# Minibinder design against ribosomal protein bS6

The target was the small ribosomal subunit protein bS6 from Bacteria candidate phyla.

Target sequence: MLLERDIKLKTYELMVALKPLLPDDLRKSIHKEFMELMSKDKGEVLDVDVWGKRYLSYKIEGHNEGYYIVYNFKHTPKNINEMKRLLQLKQEILRFMIIEVDNPALVGKGIKKKEIEV

Starting binder: DEREYLETVLDFASEVMRMSGEEFPDFKLKEFTEKKIEKLYKLVKENFEELKKQGFSLTEVLREIGEKIIEELEQQ

Here is the predicted structure of the unmutated complex.
Amino acid sequence: MLLERDIKLKTYELMVALKPLLPDDLRKSIHKEFMELMSKDKGEVLDVDVWGKRYLSYKIEGHNEGYYIVYNFKHTPKNINEMKRLLQLKQEILRFMIIEVDNPALVGKGIKKKEIEV
Amino acid sequence: DEREYLETVLDFASEVMRMSGEEFPDFKLKEFTEKKIEKLYKLVKENFEELKKQGFSLTEVLREIGEKIIEELEQQ
Repeated sequence: MLLERDIKLKTYELMVALKPLLPDDLRKSIHKEFMELMSKDKGEVLDVDVWGKRYLSYKIEGHNEGYYIVYNFKHTPKNINEMKRLLQLKQEILRFMIIEVDNPALVGKGIKKKEIEV
Repeated sequence: DEREYLETVLDFASEVMRMSGEEFPDFKLKEFTEKKIEKLYKLVKENFEELKKQGFSLTEVLREIGEKIIEELEQQ
């Protein structure tokens, strides 16, 4: 039996594409829900990068745009599995992807906006 | 499911490449044979894991994966 304080935290990135025409209140509520999911059980949100509305290469569920957000956070693998299940059920999500970051010291140091924008 | 994984990766990779002003073709994964799907899945997963170990952001990983997918599939 594992005690909660014995569970090792790992670092993750979540990229999510939401439906583009959600009311602002709903989109903010969904964001708040994501923040709560990432923070429960001693989780910690490290960074939120809002890309905003972007065009899709092909339609998803009749949409040719998506609202993209990237989160960096710490959590346990058990909570990640539960989070994936919950996200798969949300109608407001077009696509999402979660990866574990193998070298957490480099989180947020890859492609920086300066490199892309400059 | 390998197809679902690939659809998700391609969706995000295409968007990342469009942010850089590049085009990402519609490869019509539904028309691929199971062998072609397995080959693409292994290519994508291996490259994804390699880049992830180097600490690149998800955006950087997806850009590289998108380029490799285009190279692999347009040679065929």

All structures and binding changes described here were computed, not measured in the lab.

Round 1. With E15R+R18Q+L58V, the modelled complex seemed about as tightly bound, and the starting design stayed. In helix 1, E15 had rested against target R54 and Y68, and R18 had hydrogen-bonded to the backbone of target Y55. L58, in helix 3, had packed against target E13, M15, M97 and I99. The variant's placement was too uncertain to read new contacts.

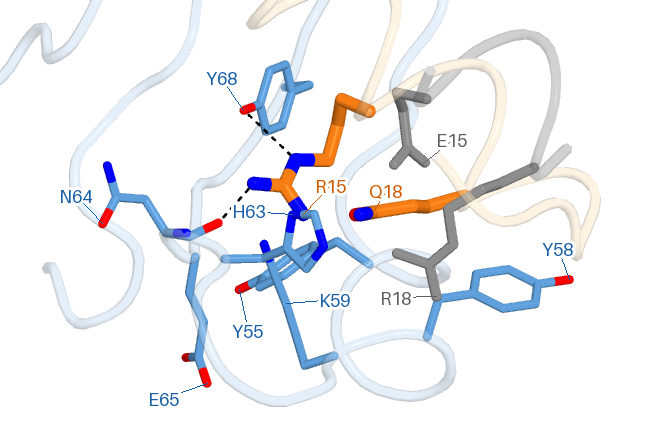
E15R and R18Q near target Y55, Y58 and Y68, with old side chains gray, new ones orange and target residues blue. Only one of the repeated predictions is pictured each time, with dashes for its possible hydrogen bonds; only those that persist from model to model count as bonds in the text.

Round 2. Introducing F48M+R63W made no real difference to predicted binding, and neither mutation was kept. In helix 2, F48 had covered target M97 and I99, whereas methionine reached only M97. In helix 3, tryptophan packed against target I111, which R63 had only grazed. The changes may have cancelled, or both contacts may have mattered little.

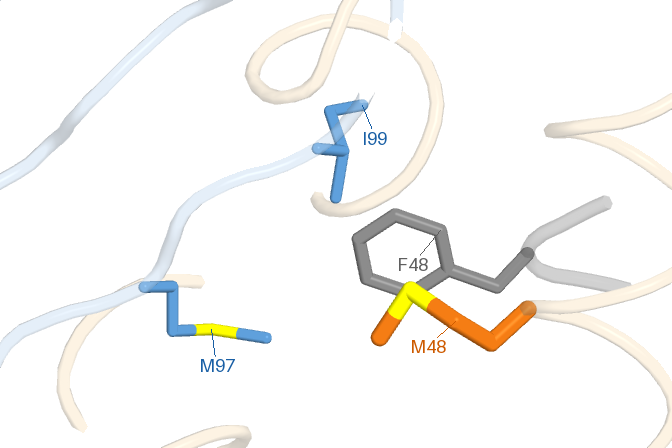
F48M beside target M97 and I99.

Round 3. As for F24Y+L58W, the binder was predicted to hold the target more loosely, and the pair was dropped. Loop residue F24 had only brushed target S57, while L58 had lain against the target's strands. No reliable pose emerged, but tryptophan may have been too bulky for the leucine's place.

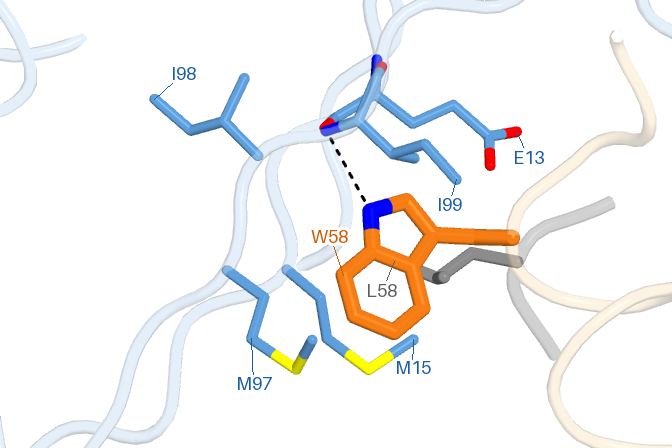
L58W among target E13, M15, M97 and I99.

Round 4. K53N+R63I left computed binding level with the best design so far, and neither was retained. At position 53 in helix 2, both lysine and asparagine only skimmed target D102. Isoleucine at 63 gave up a faint contact with target I111. Both positions appeared peripheral.

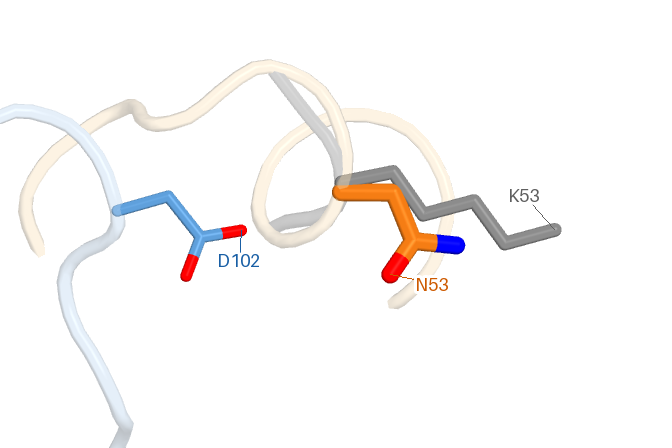
K53N near target D102, with the old binder laid onto the new pose.

Round 5. F12M+E15Y was predicted to reduce affinity relative to the best design so far, and was discarded. F12, in helix 1, had filled a broad patch including target M15, Y68, F96 and M97. The variant could not be placed with confidence. Flexible methionine may have fitted that patch poorly, or tyrosine may have crowded target R54 and Y68.

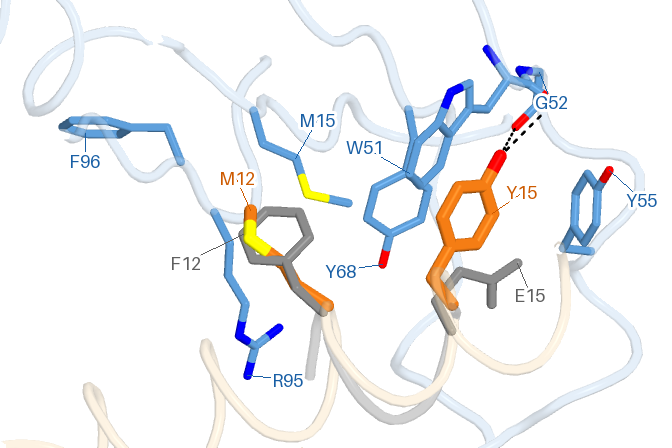
F12M and E15Y with target M15, W51, Y68 and F96.

Round 6. With K53P+L58F, the complex seemed more loosely bound in the model, so neither mutation stayed. There was no dependable pose to explain why. Proline could have disrupted helix 2, and phenylalanine again put an aromatic ring where leucine had fitted against target M15, M97 and I99.

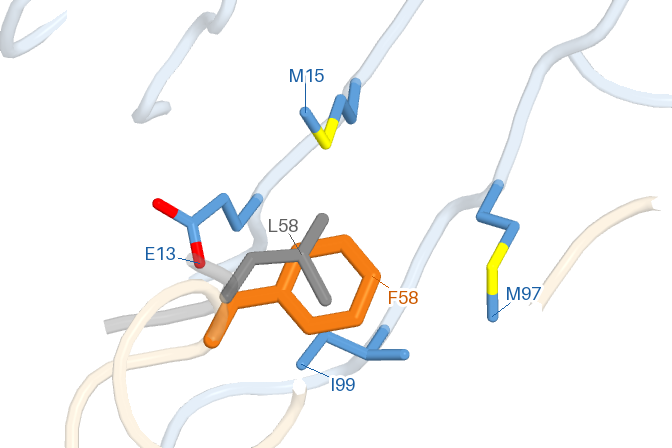
L58F beside target E13, M15, M97 and I99.

Round 7. Swapping in E15D+K52D+T59D impaired predicted binding, and the set was rejected. The new pose was uncertain, but K52 had lain against target E100, where aspartate would bring like charges together. T59, in helix 3, had packed on target W51, probably a poor neighbour for a carboxylate.

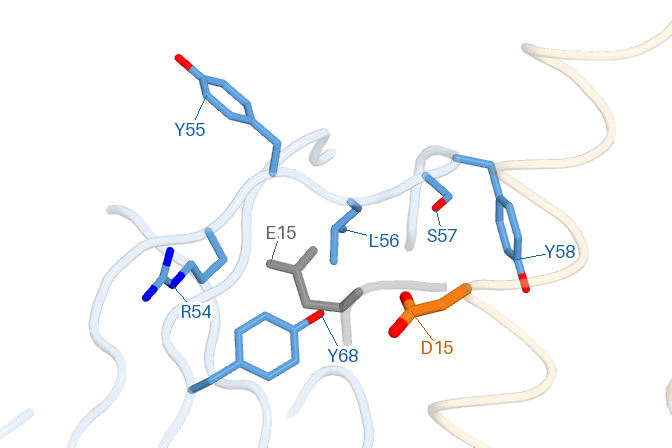
E15D near target R54 and Y68, with the variant laid onto the earlier design's pose.

Round 8. With F27V+T59V, the binder was predicted to grip more tightly, and it became the best design so far. Valine at 59 kept the contact with target W51, replacing a hydroxyl with a methyl that plausibly suited the ring better. Loop residue F27 had made no lasting contact, whereas V27 hydrogen-bonded through its backbone to target Y58, and binder L29 settled against that tyrosine too. Either mutation could have been responsible.

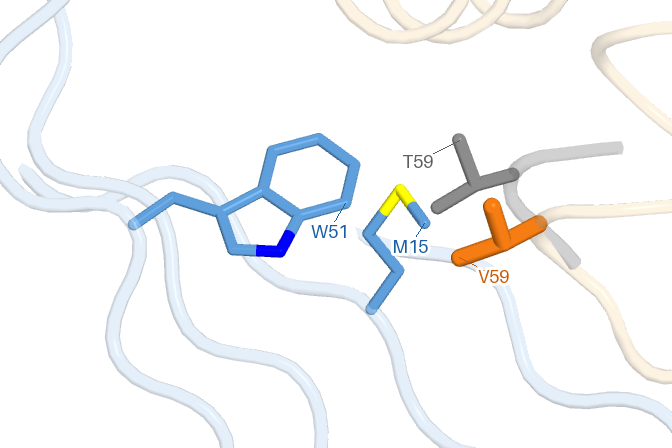
T59V beside target M15 and W51.

Round 9. E15A+R18E+M19K sent computed binding sharply up, and all three were carried forward. Alanine at 15 kept the contact with target Y68 but no longer reached R54. Position 18 traded a hydrogen bond to target S57 for a salt bridge with R54. K19 packed on target W51 and R54 as methionine had, despite bringing a like charge near the arginine. The salt bridge and the smaller residue at 15 were plausible contributors, though neither was tested alone.

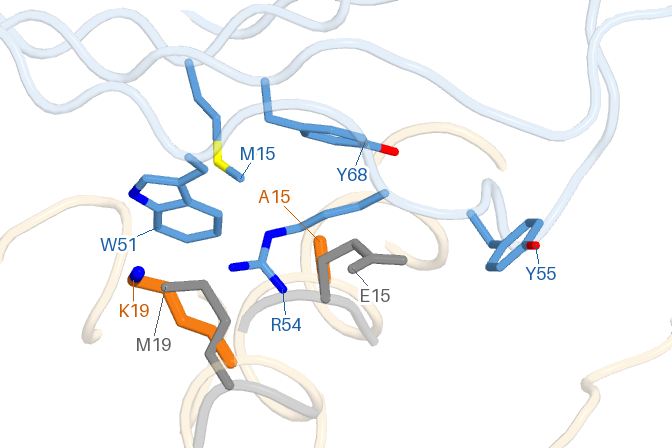
E15A and M19K near target W51, R54 and Y68.

Round 10. T8W+V9R+V27M was predicted to cut affinity severely, and was not kept. In helix 1, tryptophan at 8 lay against target R95 but lost threonine's hydrogen bond to it, while arginine at 9 pressed on target M97, which valine had hardly reached. M27 packed on target Y58 without the earlier backbone bond, and binder D11 lost its bond to target S57. Added bulk apparently did not make up for the lost hydrogen bonds.

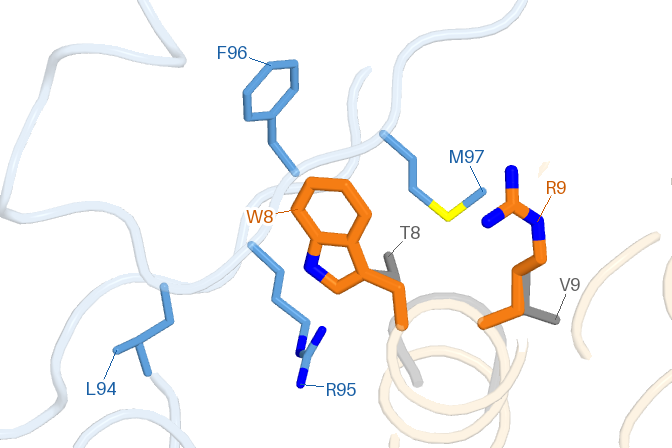
T8W and V9R beside target R95, F96 and M97.

Round 11. With L10I+F12L, the modelled complex seemed more tightly bound, giving a new best design so far. In helix 1, I10 packed on target Y58 just as leucine had. L12 retained target M15, Y68 and M97 but let go of V16, R95 and F96. Meanwhile binder V16 reached target M15, and the backbone of binder V59 bonded to target E13. A compact, branched residue at 12 may have let the helices seat better.

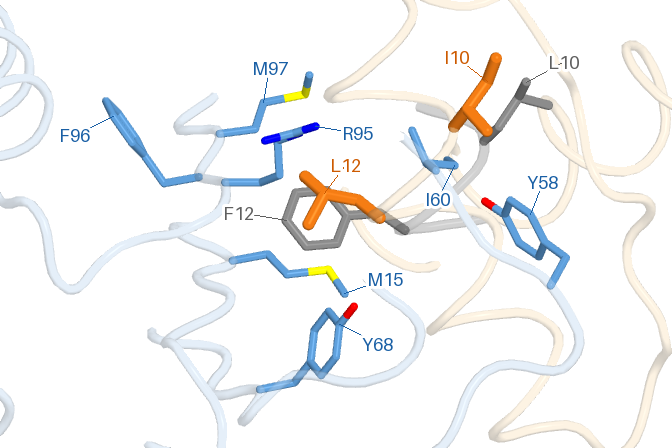
F12L and L10I with target M15, Y58, Y68 and M97.

Round 12. Putting E23D+F48L into the best design so far left predicted binding essentially unaltered, and the pair was set aside. Neither acid at loop position 23 made a stable target contact. Leucine at 48 lost target I99 and only grazed M97, suggesting that phenylalanine's packing there was dispensable.

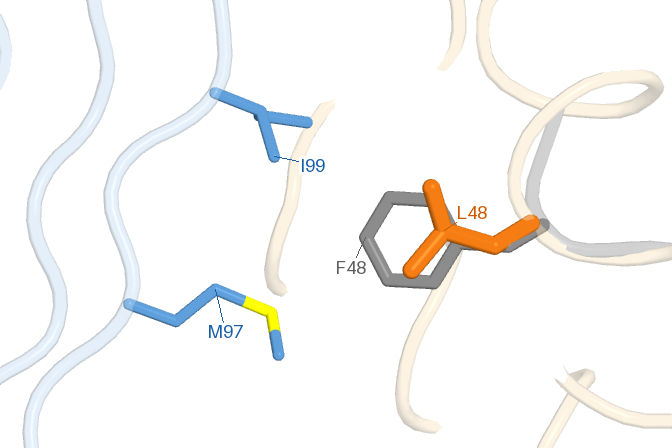
F48L near target M97 and I99.

Round 13. For D11V+K30E, the prediction was a tighter hold on the target, and both were adopted. D11, in helix 1, had hydrogen-bonded to target Y68 and touched R95. Valine stayed against R95, bonded to Y68 through its backbone and added packing on target I60, a nonpolar neighbour that likely suited it. Binder E7 also gained a hydrogen bond to target Y58. Loop position 30 had no persistent contact before or after, though an indirect effect remained possible.

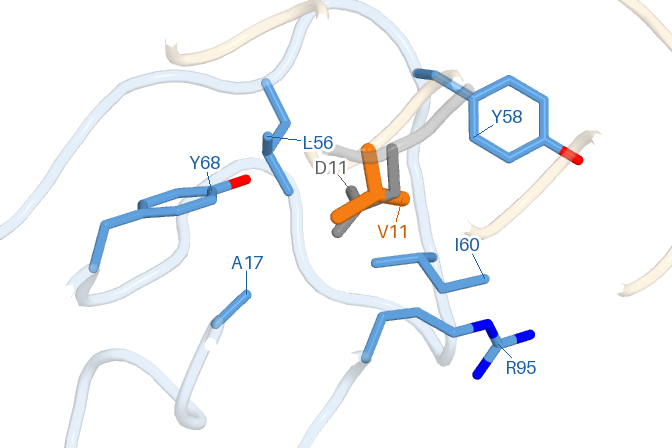
D11V among target Y58, I60, Y68 and R95.

Round 14. I10S+V16L+V27A brought computed binding far below the best design so far, and was discarded. Serine at 10 lost the packing on target Y58, and alanine at 27 lost a light contact with it. In helix 1, leucine at 16 kept target W51 but lost M15. The salt bridge from binder E18 to target R54 also vanished, as did the loop's backbone bonds to target S57, suggesting a wider shift in the fit.

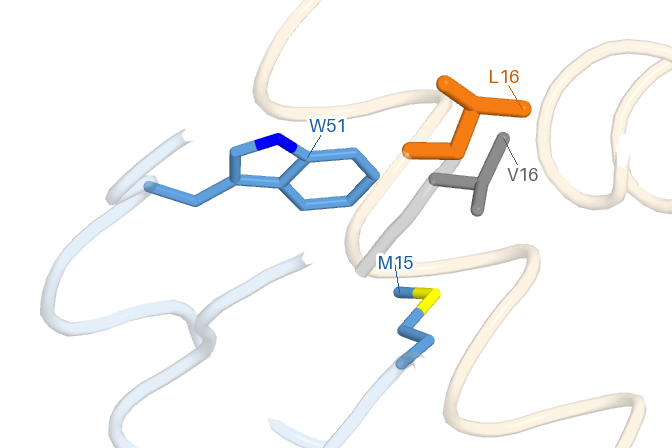
V16L beside target M15 and W51.

Round 15. F56Y+L58N was predicted to weaken affinity greatly, and neither was kept. Tyrosine at loop position 56 only brushed target L106, where phenylalanine had made no steady contact. Asparagine at 58 hydrogen-bonded to target E13 and the backbone of E100 and still touched I99, but lost M97. Helix 1 contacts shifted too. Polar bonds were probably a poor substitute for leucine's fit on this largely nonpolar patch.

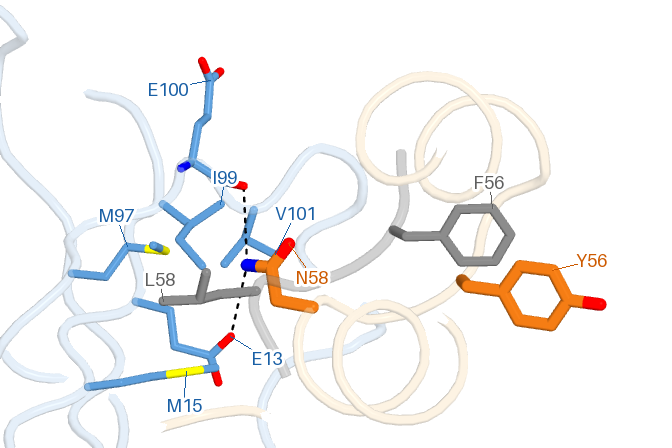
L58N and F56Y near target E13, M97, I99 and E100.

Round 16. With E7L+S14R, the predicted complex seemed more loosely bound, and the pair was dropped. In helix 1, E7 had hydrogen-bonded to target Y58 and formed a salt bridge with R95. Leucine could do neither, and packed on target I60, E61 and R95 instead. Arginine at 14 leaned on target L56 and Y58, where serine had made only faint contact. Binder E18 also lost its salt bridge to target R54, so the polar losses may have outweighed the new packing.

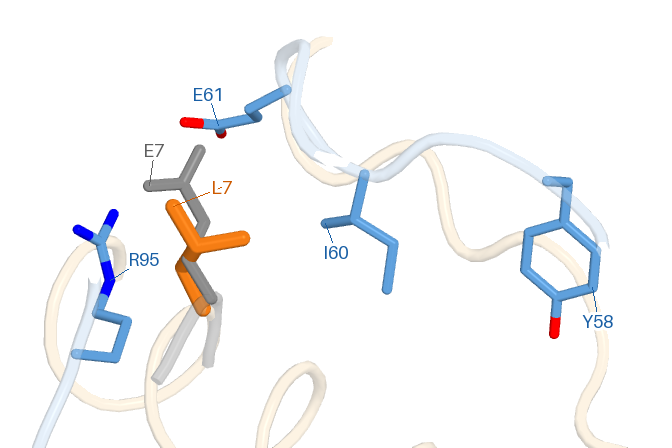
E7L with target Y58, I60, E61 and R95.

The best design overall came from round 13 and carried L10I+D11V+F12L+E15A+R18E+M19K+F27V+K30E+T59V. It had a confidently modelled interface and was predicted to bind far better than the start.

Final binder: DEREYLETVIVLASAVMEKSGEEFPDVKLEEFTEKKIEKLYKLVKENFEELKKQGFSLVEVLREIGEKIIEELEQQ

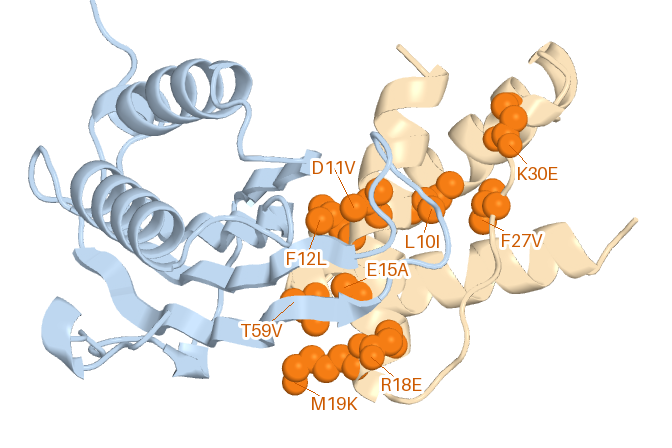
The whole final complex, with the target pale blue, the binder pale orange and side chains that differ from the start as orange spheres.

The predictions favored compact nonpolar side chains against the target's strands, though mutations always came in groups, so each preference is an inference. In helix 1, these were L12, A15 and V16, over target M15, W51, Y68 and M97. In helix 3, they were L58 on target M97 and I99 and V59 on target W51. Binder I10 and V11 extended this packing to target Y58 and I60.

Around that core, the models favored acids facing the target's arginines, with binder E7 at R95 and E18 at R54. They also favored a hydrogen bond from binder T8 to target R95, and backbone bonds from the binder's loop to target S57. Binder positions 23, 48 and 63 appeared tolerant. The predictions argued against aromatic or polar residues at binder position 58, aspartate at 59, serine at 10, and bulky replacements that sacrificed the polar bonds at 7 and 8.